Designing a minibinder against a Vibrio ureidoglycolate lyase

The target was ureidoglycolate lyase from an unclassified Vibrio.

Target sequence, possibly a single domain: MHKVLTIEPLTEEAYSEFGQVIEFDINENDDYQIKNDGSAKRYRDFTQAGYAVDDDTDIGIFKIIPLHDSNNVPMLERHPLGKQSMIPLNQQKLIIVVAPPSDEPQIDNMKAFITNGRQGITYNTGVWHCPLRTLSKTDDDYILVIDHKGGKDNCDMVYFDEKTNVELIFQLWH

Starting binder sequence: MLKYLSEEEAEERPDLEFISKDRVELDDRVYEVLTLRDDDGEPYISVIPEDDEPVSEEKIEKIKEFFN

Co-folded model of the target and the binder:
């Protein structure tokens, strides 16, 4: 099987079956609440990201290691115990490859997205995804990760067989 | 700021670390875009068409803007 995924811009609508977009491109006219007696403006509420923040919530940092052959998607993983949020710390664009939750990932249902440098994402519980890749311009490629503790119990992996080829292509606009 | 190297110029820079390659379609042509970095972390790209036709400066600039 050979599948080519066209990487599309990340939008809330296109991503809605997979998770949430964490939008931090704040405009002057965006709605906010005044907090702390005027010392802060609070924009956007991402509680719909689905964390019951408790003792099982984990907060960590990924340093992304570049892949030499980034055109291919050899495997997918999922986190069955909870959602996972990925927030870029250096305004880097993220490449997001996902498939809906299922017992086995369905290649025909895979989608690929690119963020705009001012967006993070949350994967819904059980969403199949490839390991995160970025278009970082520097080697300071750090991602804030918020997810559920569980170690090996919270990571299922499926590698595609040798006859399956899933690859990515960017389609640019004028 | 993302710097451009031709394929020949990139071959003359074996000191640069290869980071990744990406497949890009622009105006019905497909390109391979290589991302490289120097020891200071400065990024470079090289744009290699899949066909035998030269890459125009206009296409190079559009690809640079996308990856910048």

All structures and binding effects described here were predicted computationally, and none is an experimental finding.

1. L36Y, in the binder's second strand, gave a poorer predicted binder than the starting design. Leu36 had made no consistent contact with the target, and the tyrosine variant could not be placed reliably, so contacts did not explain the result. The larger ring may have disturbed the binder's own fold. The starting design remained the incumbent, the design on which the next step was built.

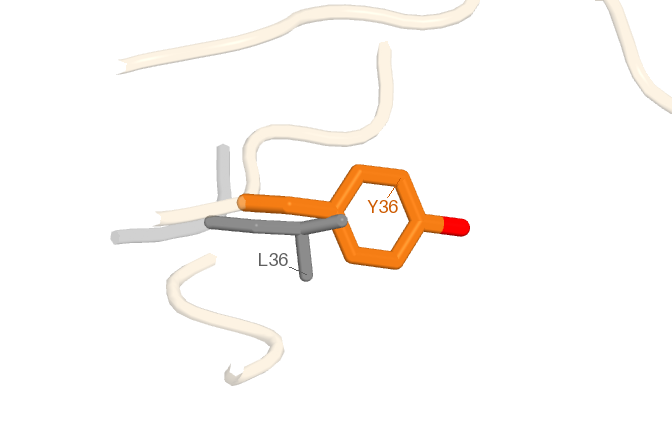
L36Y, with the old side chain gray and the new one orange; target residues, blue in close-ups, are too distant to appear here. Each close-up shows one of several predicted models, with close polar atoms joined by dashes; some don't hold up in repeat predictions, and the text doesn't count them.

2. F18H, in the first strand, raised predicted affinity and was carried forward. Phe18 had rested against target His68, which the smaller, more polar histidine only grazed. Elsewhere, binder Lys21 gained a salt bridge to target Asp69 and binder Leu26 met target Trp173, while binder Arg23 lost a backbone hydrogen bond to target Asn71. The benefit may therefore have been indirect.

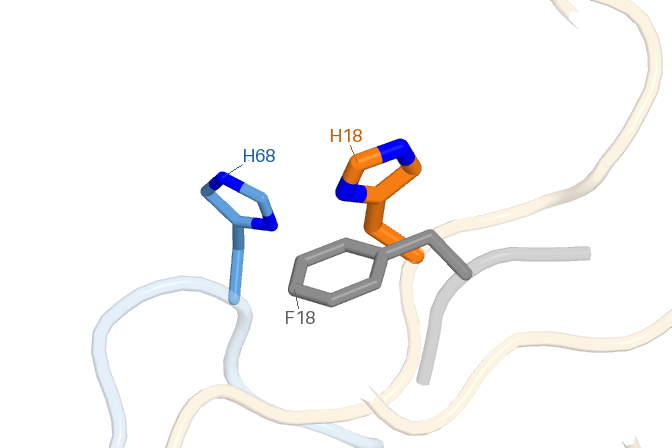
F18H beside target His68.

3. S20Q, also in the first strand, was predicted to be harmful and was dropped. Serine had lightly touched target Leu67, His68, Ser70 and Arg133; glutamine left Arg133 and brushed target Thr134, Leu135 and Ser136. The salt bridges from binder Lys21 to target Asp69 and from binder Asp22 to target Arg133 disappeared, suggesting that the longer side chain unsettled neighbouring charge pairs.

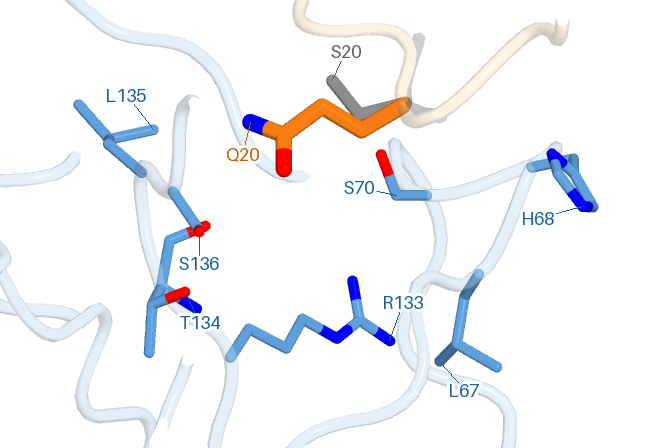
S20Q among target Leu67, His68, Ser70 and Arg133 to Ser136.

4. With I19K, the modelled interface deteriorated, and the incumbent stood. This first-strand isoleucine had lain against target Pro66, whereas lysine only skimmed target Pro66, Leu67 and Asp139. Binder contacts with target Lys137 and Trp173 were also lost. A proline ring offers a nonpolar surface, which probably suited a compact hydrocarbon better than a flexible, charged chain.

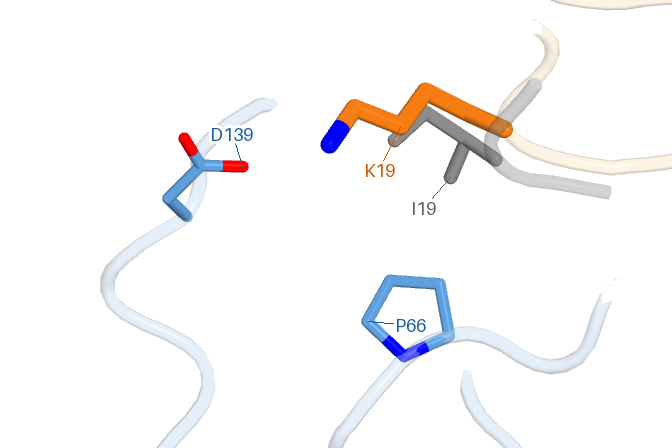
I19K with target Pro66 and Asp139.

5. R23K/V30L, in the first and second strands, lowered predicted affinity and was not kept. Lysine preserved arginine's salt bridge to target Glu167 and its backbone pairing with target Phe170. Leucine, although larger than valine, made only faint contact with target Ile169, and the binder's salt bridge to target Asp69 was lost. Poorer fit at position 30 was plausible, but neither substitution was tested alone.

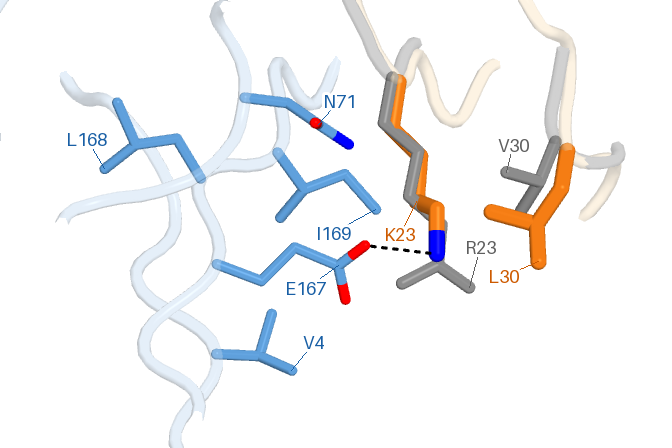
R23K/V30L near target Asn71, Glu167, Leu168 and Ile169.

6. R23V/F66Y, in the first strand and second helix, made a poorer predicted binder and was discarded. Valine gave up the salt bridge to target Glu167 and lay against target Asn71 and Ile169. Tyrosine retained contact with target Phe170 and Leu172, adding target Ile114 and a backbone hydrogen bond to target Lys93. Binder Leu26 and Asp27 also engaged the target's C-terminal residues more fully. The lost charge pair, or a hydroxyl in nonpolar surroundings, may have outweighed these gains.

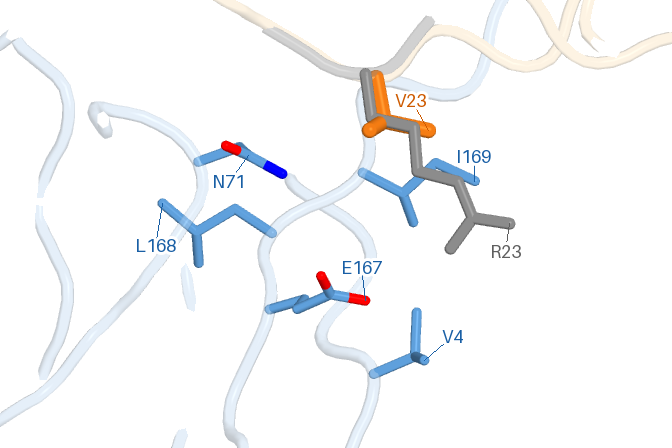
R23V near target Asn71, Glu167, Leu168 and Ile169.

7. E25N/F66L improved the modelled interface, and this variant became the incumbent. In the first strand, Asn25 kept the backbone pairing with target Phe170 and Leu172 and engaged target Gln171 more closely than glutamate had. In the helix, Leu66 held the former ring's contacts with target Phe170 and Leu172, reached target Leu135 and made a backbone hydrogen bond to target Lys93. Binder Asp27 gained backbone pairing with target Leu172 and contact with target Trp173, as in step 6. A short neutral amide and a flexible hydrocarbon may both have fitted better, but their effects could not be separated.

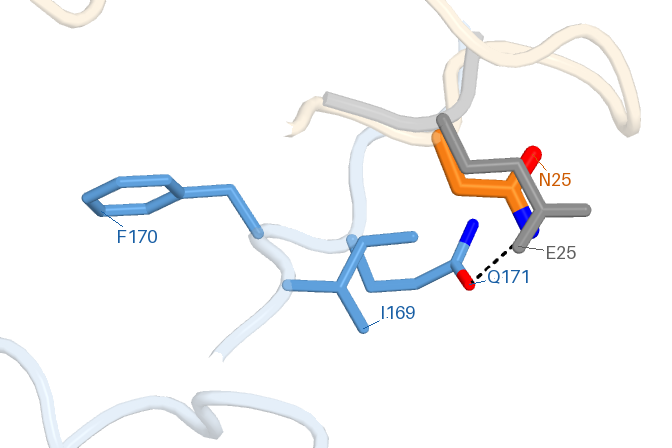
E25N alongside target Ile169, Phe170 and Gln171.

8. P43S, in the third strand, left predicted affinity essentially unchanged. Proline had only brushed target Lys137, while serine hydrogen-bonded to that residue's backbone. Binder Arg37 gained contacts with target Ser136 and Thr138, but binder Phe67 came away from target Phe170. The polar gains and nonpolar loss may have cancelled, and the incumbent kept its proline.

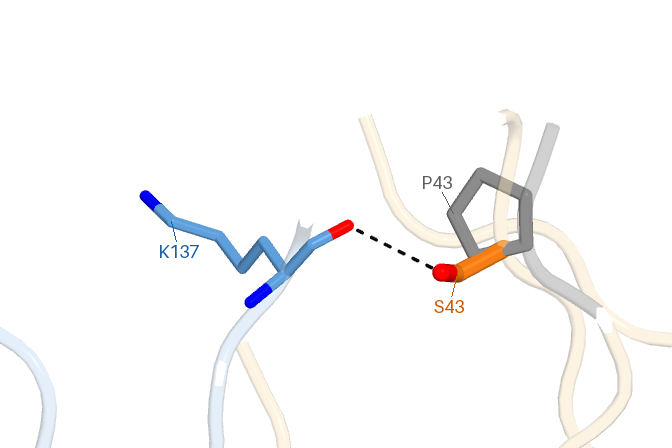
P43S beside target Lys137.

9. D27P/E65T was predicted to be very harmful and was rejected. Asp27, in the loop after the first strand, had paired with the backbone of target Leu172 and contacted target Trp173 and His174. Proline kept only a slight touch on Leu172, and binder Leu26 and Asp28 also lost target Trp173. Helix position 65 grazed target Lys93 before and after. Proline, with its restricted backbone and missing amide hydrogen, was thus the likelier cause, although it was not isolated.

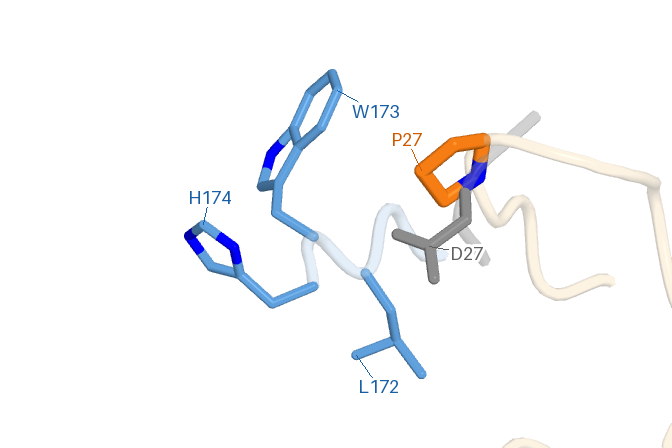
D27P with target Leu172, Trp173 and His174.

10. For F67L/N68T, at the binder's C terminus, predicted affinity was lower, so the incumbent stayed. Phe67 had spanned target Leu135 and Phe170; leucine kept Leu135 and made a backbone hydrogen bond to target Lys137, but no longer reached Phe170. Binder position 68 remained peripheral. Loss of the contact between aromatic rings was a reasonable, unproven explanation.

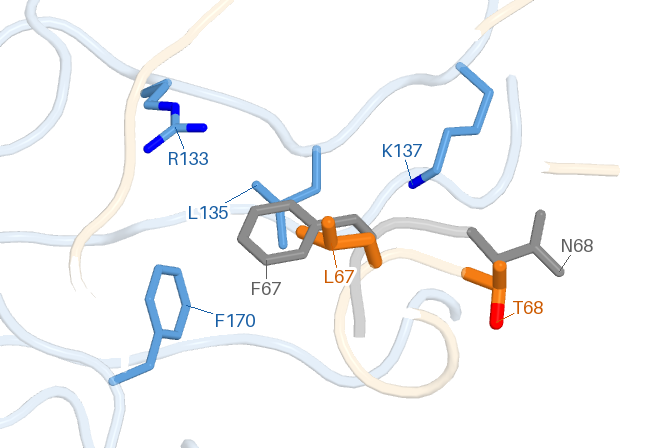
F67L/N68T near target Arg133, Leu135, Lys137 and Phe170.

11. L66A yielded a poorer predicted binder and was set aside. Alanine retained the backbone hydrogen bond to target Lys93 and contact with target Leu172, but lost target Leu135 and Phe170. Binder Val30 also left target Ile169. A methyl group was apparently too small to cover the hydrophobic patch facing the helix.

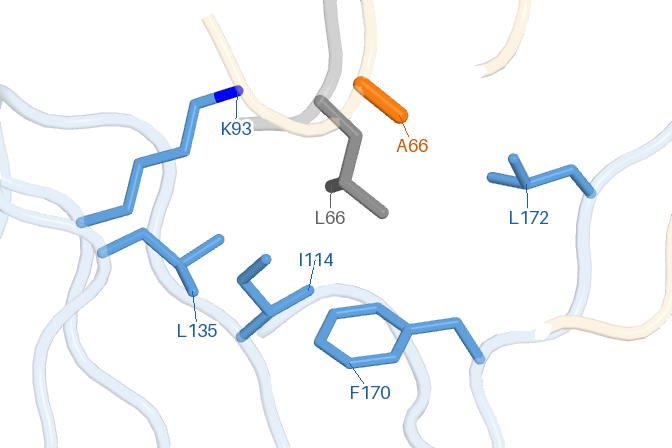
L66A facing target Lys93, Ile114, Leu135, Phe170 and Leu172.

12. After V24W, in the first strand, the modelled interface deteriorated sharply, and valine was retained. It had nestled against target Phe170 and Leu172. Tryptophan instead met target Ser70, Ile95, Leu135 and Phe170, and the whole binder shifted. Its strand lost contacts with target His68 and Ser70, and binder Glu17 approached the like charge of target Asp139. The site probably could not hold so large a ring without displacing the binder.

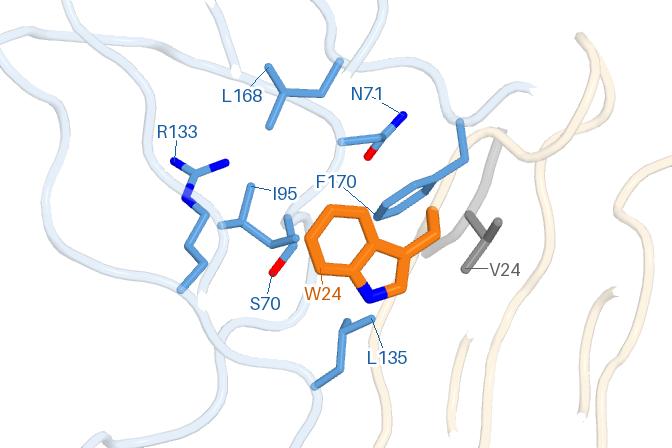
V24W, with the old binder laid onto the new pose, among target Ser70, Ile95, Leu135 and Phe170.

13. N25E/P43Y produced a much poorer predicted binder and went no further. Restoring glutamate preserved backbone pairing but lost asparagine's contacts with target Ile169 and Gln171. Tyrosine, reaching further than proline, lay against target Lys137 and Thr138 and hydrogen-bonded to target Asp139. Meanwhile, binder His18 and Lys21 lost backbone hydrogen bonds to target His68 and Ser70. The new loop contacts may have come at the first strand's expense, though either substitution could have contributed.

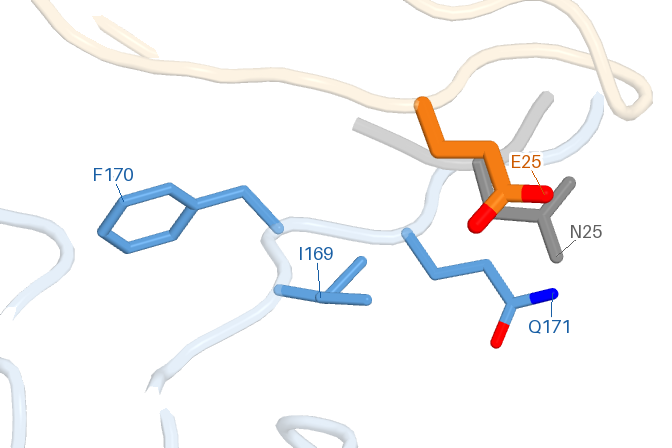
N25E alongside target Ile169, Phe170 and Gln171.

14. D28E/L66H was predicted to be harmful, leaving the incumbent in place. In the binder's loop, glutamate loosened the contact that aspartate had made with target Trp173. Histidine still met target Phe170 and Leu172 but lost target Leu135 and the hydrogen bond to target Lys93. As with tyrosine in step 6, polarity at position 66 may have been costly, but both cases included another substitution.

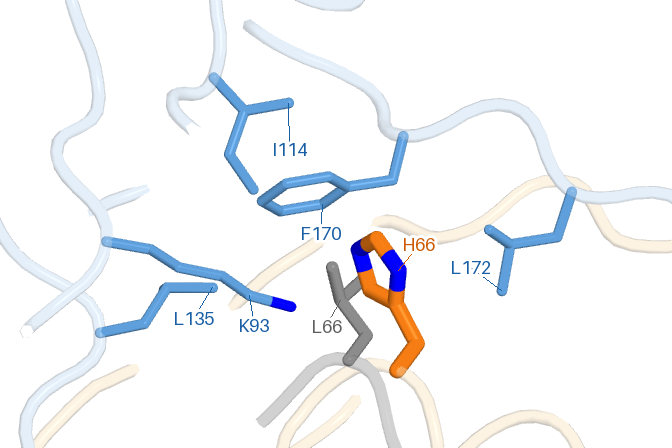
L66H facing target Lys93, Ile114, Leu135, Phe170 and Leu172.

15. With D27F/E58D, predicted affinity was far lower, and neither substitution was kept. Phenylalanine rested on target His174 but lacked aspartate's hydrogen bonds to the backbones of target Leu172 and His174. Binder residues 26 to 28 all lost their hold on target Trp173. Shortening Glu58, in the second helix, removed a faint contact with target His174. The resemblance to step 9 suggested that Asp27 organized this loop.

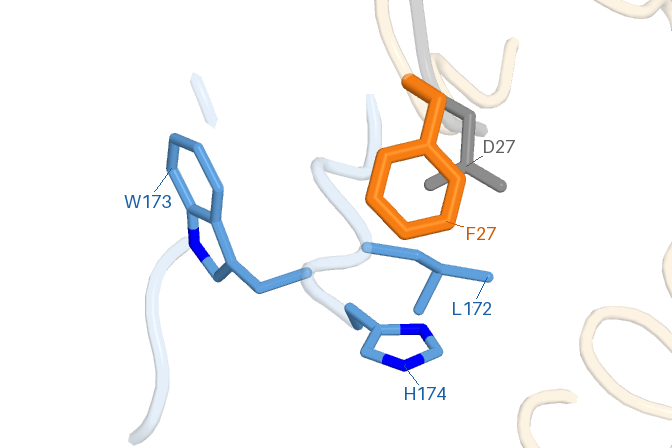
D27F with target Leu172, Trp173 and His174.

16. N25P gave a far poorer predicted binder and was abandoned. No dependable binding arrangement emerged, so the explanation rested on the old contacts. Asn25 had paired with the backbones of target Phe170 and Leu172. Proline cannot donate a backbone hydrogen bond and probably interrupted that pairing, besides removing the side chain that had engaged target Gln171.

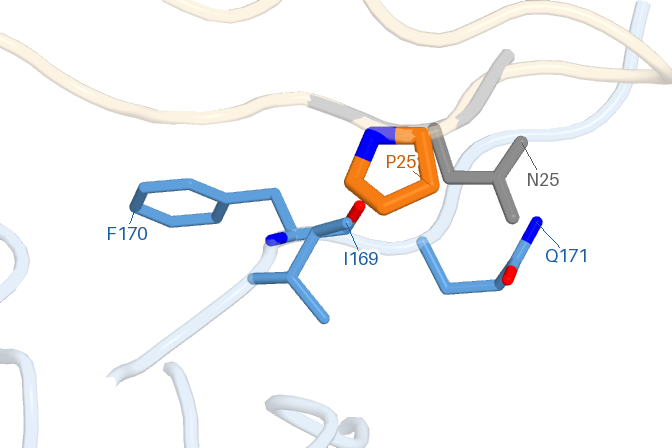
N25P, laid onto the earlier design's pose, beside target Ile169, Phe170 and Gln171.

17. I19L/R23M, both in the first strand, was predicted to be helpful and gave a new incumbent. Leu19 kept target Pro66, reached target Lys137 and added backbone pairing with target Leu67. Met23 surrendered the salt bridge to target Glu167, but touched target Asn71 and Ile169 and stayed paired with target Phe170. Binder Lys21 regained its salt bridge to target Asp69, while binder Leu66 lost target Leu135. Better seating of the strand may have explained the gain, which could not be assigned to either substitution alone.

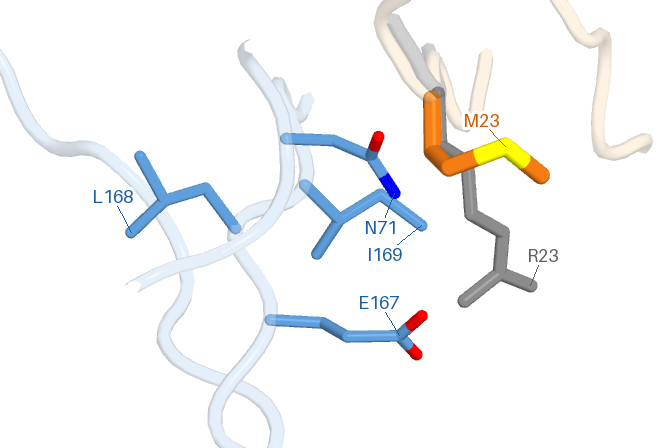
R23M near target Asn71, Glu167, Leu168 and Ile169.

18. I63V/F67V, in the second helix, lowered predicted affinity and was not adopted. Position 63 only skimmed target Leu172 with either side chain. Val67 kept the backbone hydrogen bond to target Lys137 but lost phenylalanine's contacts with target Leu135 and Phe170. Together with step 10, this suggested a need for a large side chain at position 67.

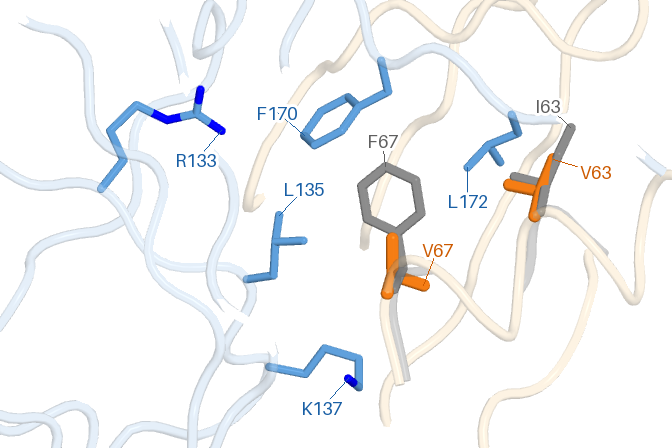
I63V/F67V near target Arg133, Leu135, Lys137, Phe170 and Leu172.

The best design overall came from step 17 and carried F18H/I19L/R23M/E25N/F66L. It was a far better predicted binder than the starting design, and its interface was modelled with confidence.

Final binder sequence: MLKYLSEEEAEERPDLEHLSKDMVNLDDRVYEVLTLRDDDGEPYISVIPEDDEPVSEEKIEKIKELFN

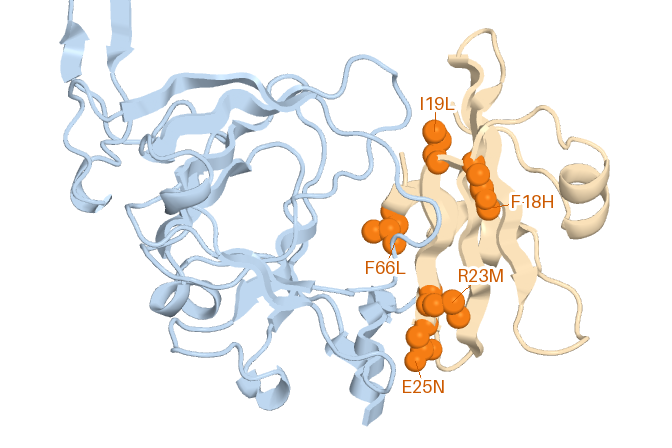
The final complex, with the target pale blue, the binder pale orange and side chains that differ from the start as orange spheres.

For this target, the predictions favored a binder strand whose backbone paired with target Leu67, His68 and Asn71 at one end and target Phe170 and Leu172 at the other. Along that binder strand, they favored histidine at 18, a nonpolar leucine at 19, a small serine at 20, a compact valine at 24 and a neutral asparagine at 25. Binder Lys21 and Asp22 complemented the charges of target Asp69 and Arg133, whereas position 23 could do without a charge when methionine accompanied Leu19.

Further along the binder, the favored arrangement placed Leu26, Asp27 and Asp28 against the target's C terminus, with an aliphatic Leu66 and an aromatic Phe67 covering target Leu135, Phe170 and Leu172. Several of these preferences rested on paired substitutions and remained tentative. The predictions argued against proline where the backbone paired, replacing Asp27, bulky rings at 24 or 36, lysine at 19, glutamine at 20, and small side chains at 66 or 67.